# Reading a minibinder's interface with a Cof family protein

The target is a Cof family protein from Lactobacillus, and the sequence used here may cover just one domain of it. The binding site spans a helix, several largely hydrophobic strands and the loops around them.

Target sequence: MSKIKLIAIDIDGTLVNSKKEITPAVKEAFLAARERGIQIVICTGRPLSGAQCYLDELGLNCQDNEYVVSFNGAVVESTNGQVIFKQGLKYEDYIDLEVIARKLNLYFHSVSLDRIYTANRDLGHYTIYNSRVVKLEVSYRTQEEMRHIPIIKCMYIDDPDYLDSKITSPLF

The binder is an 82-residue minibinder that meets this site mainly through its first helix, third helix and first strand.

Starting design: GAFDSDDLAPLLYRIIEIADRGEISPEFLRRLRRFRDPELHRALAALLAPVNAARGESDPSPEPDLVAVIGPNGDVYLLTYR

Predicted complex (target, then binder):
């Protein structure tokens, strides 16, 4: 019979309850799975840094042989930060997205494995909030300075009503 | 109702039982869904080589590797890899 090697689990609406807590029953079940050699892999839209608190709570942190799927599958890395797989954005795609942000007067930032970058002259409070959630610092970079920076993800980040008024595209 | 994260532990124990015995209950079968995330699929495939190496399993089994994915709302997908 085929053997289940791995259980991949999303964070929101799955791993944590409505209070953003991992229940003791889930922690016990994780231990039971690990005792049988089944690996638990957290899947998230966040960078590794933004999932670290859950990895710490589950005892999965900072190990050569524990893994996380970050950026919604664009990155796979060990929990000690060793990259197994990475698929970033092409610079040309970043340019296209950044140009749209300028045309529509939207806050815009890009996320690498270890930093948030923006060309906005004023740092919007949604970028500051996101920086705290994912635990990455923000650097100003011009569009040209981004040419050789490995970008994983780009975000339009603004007031939801303002975004709705400007964006009719299936960017969601 | 909708799956709550408080329902996750029984689901995990069911998956463990499948791994131990190779039997799929009718309740678990009703949770299986068609997997539609090729980016996540590719990411999980990339994990299996280092996972197998860490277990000392260098030769492929005649049986495929299984990965259980639990998504939002408790959707379950069972993926096979060679």

Every structure and outcome here is a computer prediction, not a measurement. Each trial makes one or two substitutions in the incumbent, the best binder so far, and is judged against it.

## The helical faces

How does L47Y look for binding?

Prediction: Poor. Binding deteriorates, and the starting design remains the incumbent. In the binder's third helix, Leu47 nestles among the target's Leu6, Val41, Tyr67 and Val76. Tyrosine lies instead against the target's Cys43, Val69, Asn72 and Gly73, and neighboring contacts along the helix rearrange. The larger, hydroxyl-bearing ring probably fits poorly in the hydrophobic pocket that leucine fills.

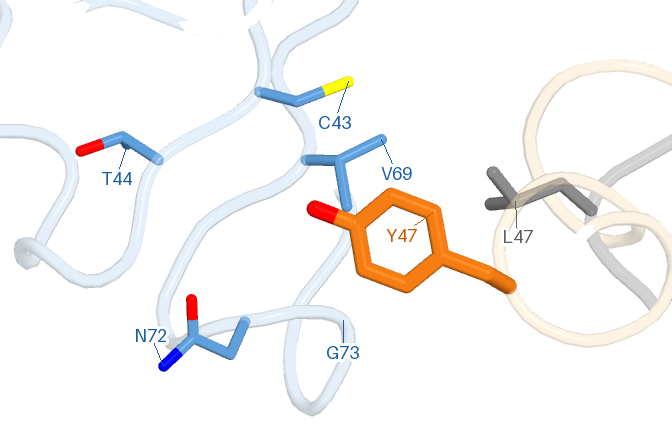
L47Y with the old binder overlaid on the new pose, showing the old side chain in gray, the new one in orange and target residues including Cys43, Val69 and Asn72 in blue. Throughout, dashed lines are the polar contacts of just the one model drawn; the text follows the consensus of the predictions, so the two can differ.

Should I prioritize S5H with V51Y when choosing binders to make?

Prediction: No, binding falls, so the pair is dropped. Ser5, in the binder's first helix, touches the target's Val16 and Asn17; histidine reaches further, hydrogen bonding to Thr23 and the backbone of Thr14 and Leu15. In the third helix, however, Val51 rests on the target's Gln39 and Tyr67, whereas tyrosine only grazes its Lys5. The lost packing may outweigh the new hydrogen bonds, though the effects cannot be separated.

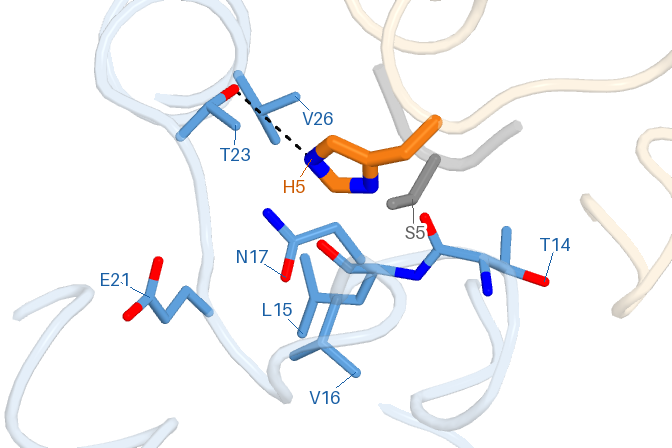
S5H beside target residues including Thr14, Leu15, Asn17 and Thr23.

Does the A9I variant hold the target more tightly?

Prediction: Seemingly not. Its grip stays similar, and the binder keeps Ala9. At this first-helix position, alanine and isoleucine both lie against the target's Ala25 and Val26. The extra hydrocarbon finds no new partner, which may be why it adds little.

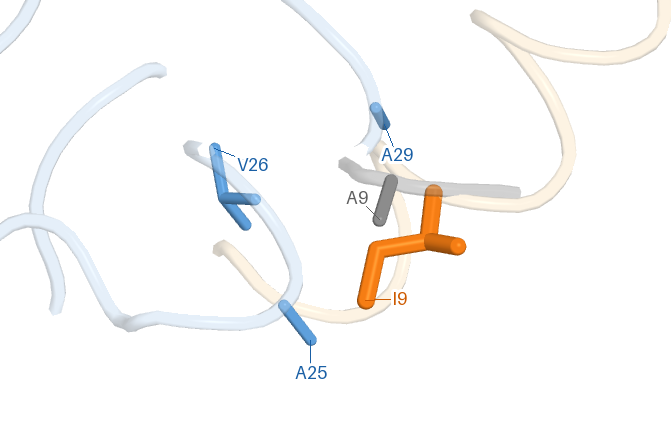
A9I facing the target's Ala25, Val26 and Ala29.

## The paired strand and the third helix

Is it true that E39D with L66K leaves binding unaffected?

Prediction: Yes, essentially, and the incumbent stays. Shortening the binder's third-helix Glu39 to aspartate leaves only a light touch on the target's Asn72 and Gly73. On the binder's strand, Lys66 loses leucine's packing with the target's Ser2 and Lys3 but keeps its contact with Ile4 and its backbone hydrogen bonds to Lys3 and Lys5. Those bonds need no particular side chain, which plausibly explains the tolerance.

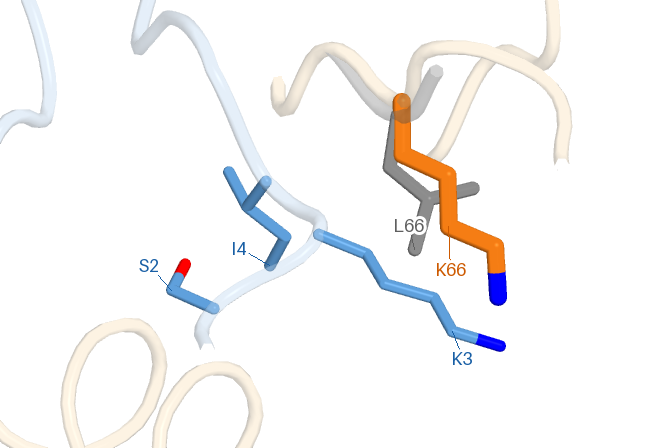
L66K alongside the target's Ser2, Lys3 and Ile4.

Does V51K with E57Q weaken binding?

Prediction: Yes, it does, and neither is kept. The binder's Lys51 gives up valine's contacts with the target's Gln39 and Tyr67 and finds no lasting replacement. In the following loop, neutral Gln57 cannot form the salt bridge that Glu57 makes with the target's Lys5. The binder's Asn52 also loses its hydrogen bond to that lysine, so both packing and polar losses may contribute.

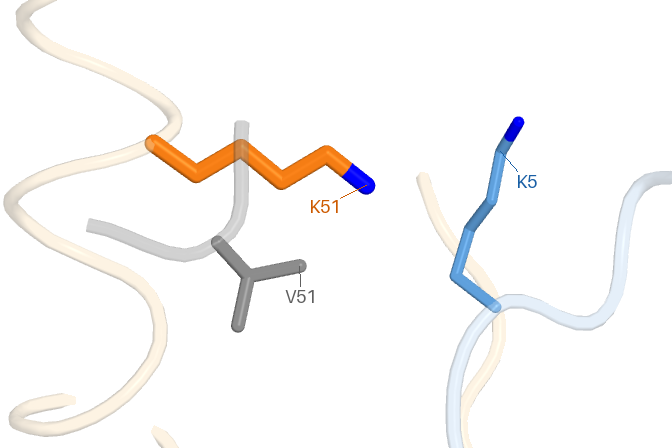
V51K near the target's Lys5, with the old binder overlaid on the new pose.

What is the net effect of giving the incumbent P50V?

Prediction: A net gain in binding, making this variant the incumbent. The binder's Pro50 touches the target's Tyr67, and valine keeps that contact while also reaching Ile84. Valine restores the backbone NH that proline lacks, too, so broader hydrophobic contact and a more regular third helix are both plausible reasons. Nearby, the binder's Arg55 gains a hydrogen bond to the target's Gln39.

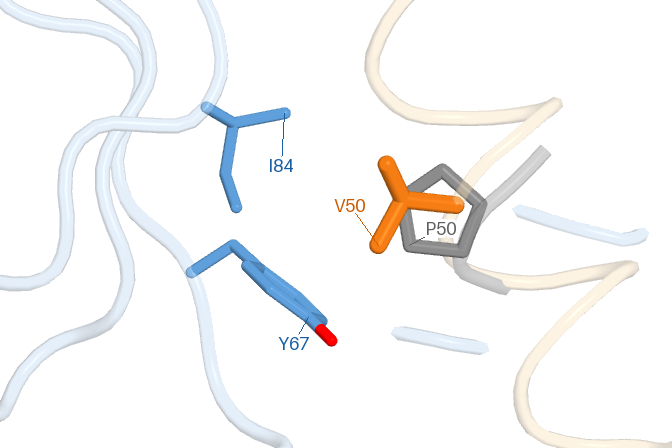
P50V next to the target's Tyr67 and Ile84.

How does E39S with V50M look for binding?

Prediction: Poor. Binding declines, so Glu39 and Val50 stay in the binder. Serine, like glutamate, only skims the target around Gly73. Methionine retains valine's target partners, Tyr67 and Ile84, but the binder's adjacent Val51 loses touch with that tyrosine. The longer side chain may disturb its neighbor, although the serine could share responsibility.

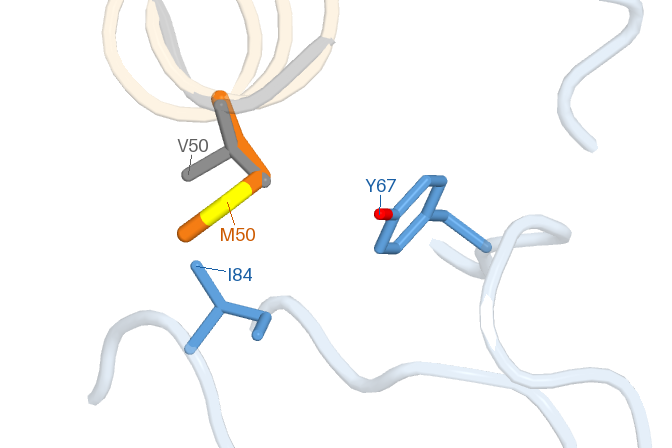
V50M with the target's Tyr67 and Ile84.

## Behind the interface and along its edges

Should I prioritize L29E with Y81F?

Prediction: Yes, binding rises, and both substitutions join the incumbent. Position 29 is in the binder's second helix and position 81 in its second strand, and neither makes sustained contact with the target before or after. The binder's Leu48 picks up the target's Leu6, but the contacts offer no clear explanation for the gain.

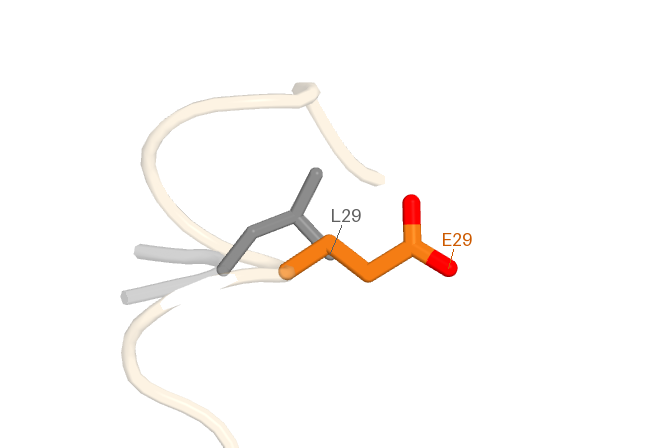
L29E, with no target residue close enough to draw.

Does the variant carrying P64W and P72L hold on more tightly?

Prediction: Seemingly not. Its grip loosens greatly, and the binder keeps both prolines. Pro64 comes just before the binder's first strand, near the target's Ser2, and Pro72 sits at the far end, near the target's Gly13 and Thr14. Old and new side chains alike make only glancing contact, which hardly explains so large a drop. The rigid prolines may help hold the strand in position.

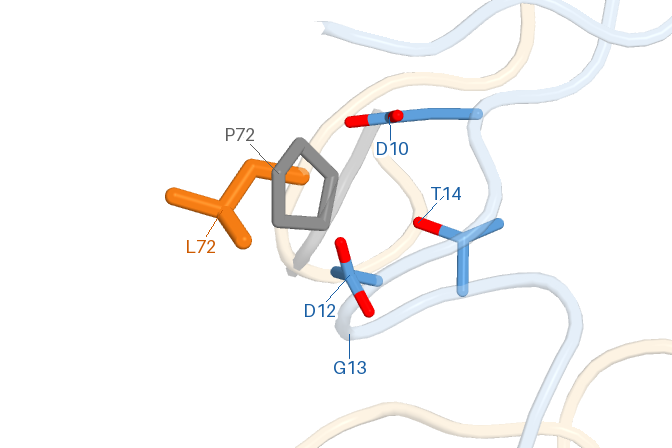
P72L near the target's Asp10, Asp12, Gly13 and Thr14.

## Where the helices meet the target's strands and loops

Is it true that A46F leaves binding unaffected?

Prediction: Yes, it is about the same, so Ala46 stays. This residue in the binder's third helix touches the target's Phe85, and phenylalanine extends the contact to Ile84. Elsewhere, the binder's Ile70 loses contact with the target's Ile7. There seems to be room for a ring here, but no net reward.

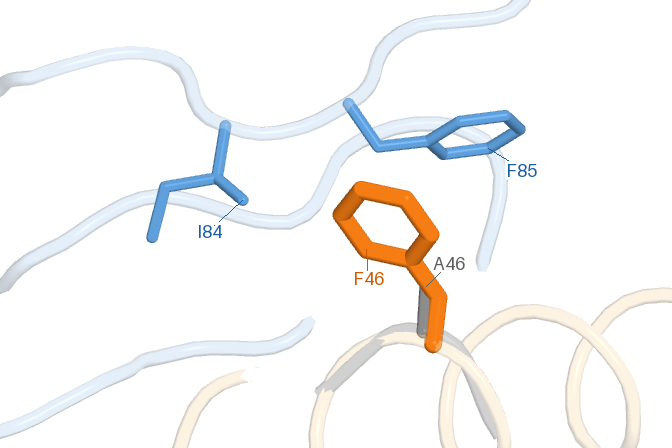
A46F beside the target's Ile84 and Phe85.

Does L40W with L48W weaken binding?

Prediction: Yes, severely, and the pair is discarded. In the binder's third helix, Leu40 brushes the target's Cys43, Val69 and Gly73, while Leu48 sits against its Lys5 and Leu6. Neither tryptophan settles onto the target, and even the binder's first helix sheds contacts. One or both bulky rings may disrupt how the helices sit.

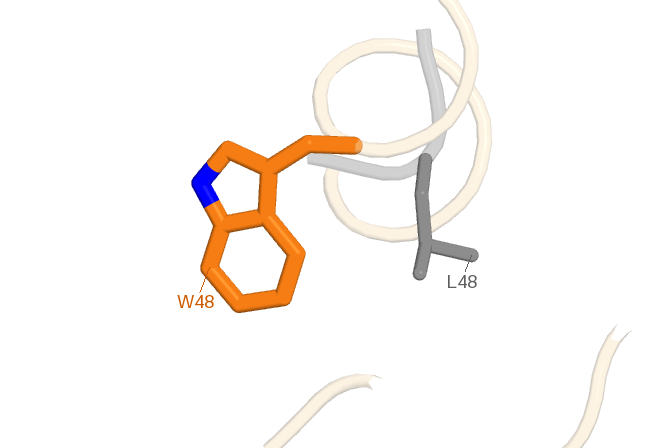
L48W with the old binder overlaid on the new pose and no target residue near enough to draw.

What is the net effect of combining L8F and L40K?

Prediction: A large net loss in binding, leaving the incumbent in place. The binder's first-helix Leu8 fits against the target's Thr14, Leu15 and Val26, and its Leu40 lies by a mostly nonpolar patch. The variant cannot be placed reliably on the target, so its contacts are unknown. Crowding by the ring and an unfavorable setting for lysine's charge are only possibilities.

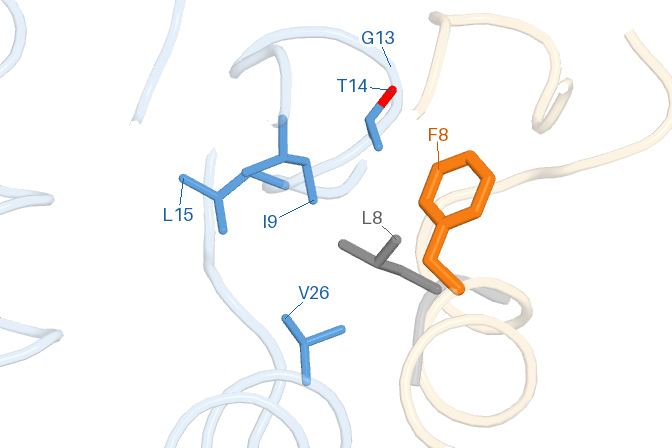
L8F with target residues including Thr14, Leu15 and Val26.

How does L44Y with V50Y look for binding?

Prediction: Unremarkable, with binding about level and neither substitution adopted. In the binder's third helix, Tyr44 presses on the target's Ala8 and Val69, which leucine scarcely reaches. The binder's Tyr50 keeps the target's Tyr67 and Ile84 as partners and adds a hydrogen bond to Gln82. Meanwhile, the binder's Ile70 slips off the target's Ile7 and Ile9, perhaps offsetting these gains.

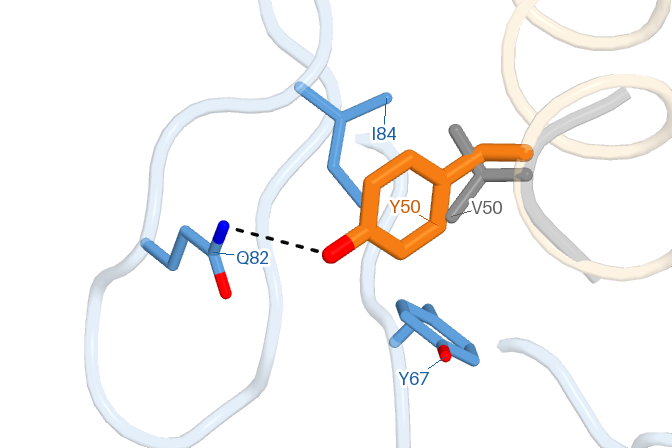
V50Y among the target's Tyr67, Gln82 and Ile84.

## The first helix and its neighbors

Should I prioritize D4W with A9N?

Prediction: No, binding falls, and the incumbent stands. In the binder's opening loop, Asp4 contacts the target's Asn17, whereas tryptophan merely brushes its Gly13. The binder's Asn9 keeps alanine's contact with the target's Ala25 but loses Val26. A polar amide may suit this patch less well than alanine or isoleucine, though the tryptophan could equally be responsible.

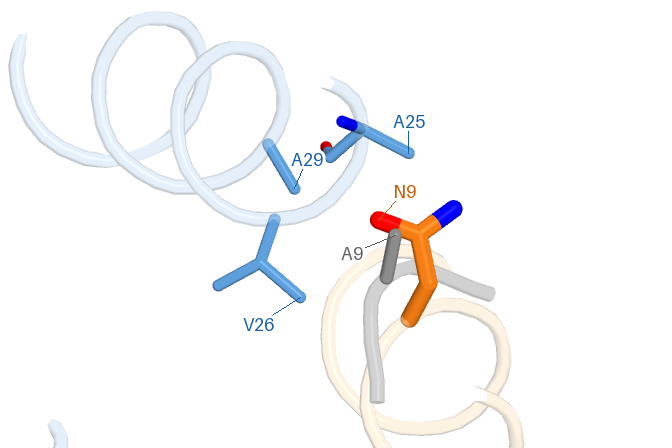
A9N opposite the target's Ala25, Val26 and Ala29.

Does the variant with R14E and A68Y hold the target more tightly?

Prediction: Seemingly yes, and it becomes the incumbent. On the binder's first strand, Tyr68 preserves alanine's backbone hydrogen bonds to the target's Leu6 and Ala8 and adds packing against Ile4. Position 14, in the binder's first helix, has no stable target contact as either arginine or glutamate. The ring covering a hydrophobic side chain is an appealing explanation, but the charge reversal may also matter.

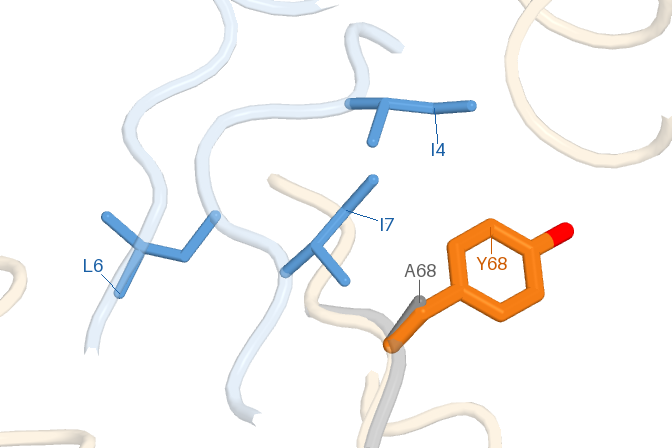
A68Y alongside the target's Ile4, Leu6 and Ile7.

Is it true that I16Y with A43F leaves binding unaffected?

Prediction: No, binding drops, and the pair is set aside. The binder's first-helix Ile16 meets the target's Ala32, Ala33 and Arg36; tyrosine adds Ile7, Ala29 and Ile38, with a hydrogen bond to the Ala29 backbone. In the third helix, Phe43 trades alanine's target partners, Gly73 and Phe85, for Cys43 and Val69. The binder's Leu47, however, loses the target's Leu6 and Val41, suggesting that the added bulk displaces existing packing.

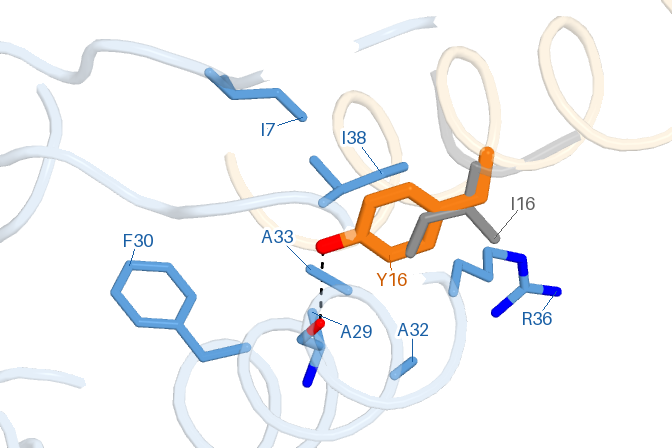
I16Y among target residues including Ala29, Ala32, Ala33 and Arg36.

## The whole interface

The best design overall carries R14E, L29E, P50V, A68Y and Y81F. It is predicted to bind far better than the start, and its interface is modelled with confidence.

Final design: GAFDSDDLAPLLYEIIEIADRGEISPEFERRLRRFRDPELHRALAALLAVVNAARGESDPSPEPDLVYVIGPNGDVYLLTFR

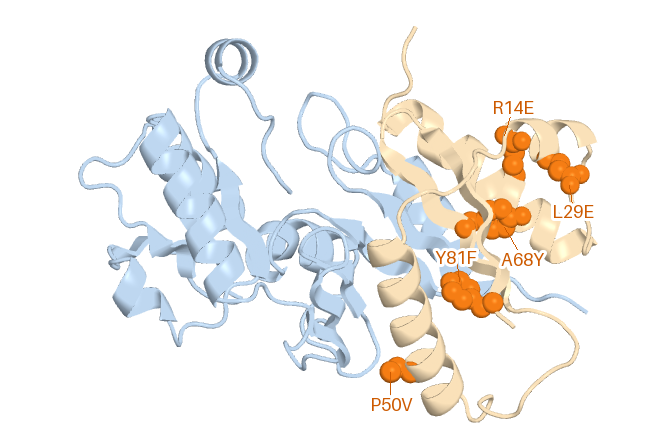
The final complex, with the target in pale blue, the binder in pale orange and the side chains that differ from the start as orange spheres.

The predictions favor a binder that pairs a strand with the target and supports it with hydrophobic helical faces. The binder's Leu66, Tyr68 and Ile70 supply the backbone pairing, with prolines retained at 64 and 72. Tyrosine at 68 is favored in combination with R14E, and the gain from L29E with Y81F suggests that positions away from the target matter too.

On the binder's first helix, the favored face is aliphatic: Leu8, Leu12 and Ile16, with alanine or isoleucine at 9. On the third, it is Leu47 in its pocket, with Ala43, Leu48 and valines at 50 and 51. Around these patches, the binder's acidic Glu57 and Asp65 pair with the target's Lys5, and its Asp20 with the target's Arg36.

The predictions argue against tyrosine at binder position 47 and proline at 50. Paired trials also caution against replacing Leu40 or Val51, adding bulk at 8, 16, 43 or 48, putting a polar residue at 9, or removing both strand-flanking prolines. Rings are tolerated at 44, 46 and 50 without predicted benefit, so extra contact is worth seeking mainly where it leaves the existing packing intact.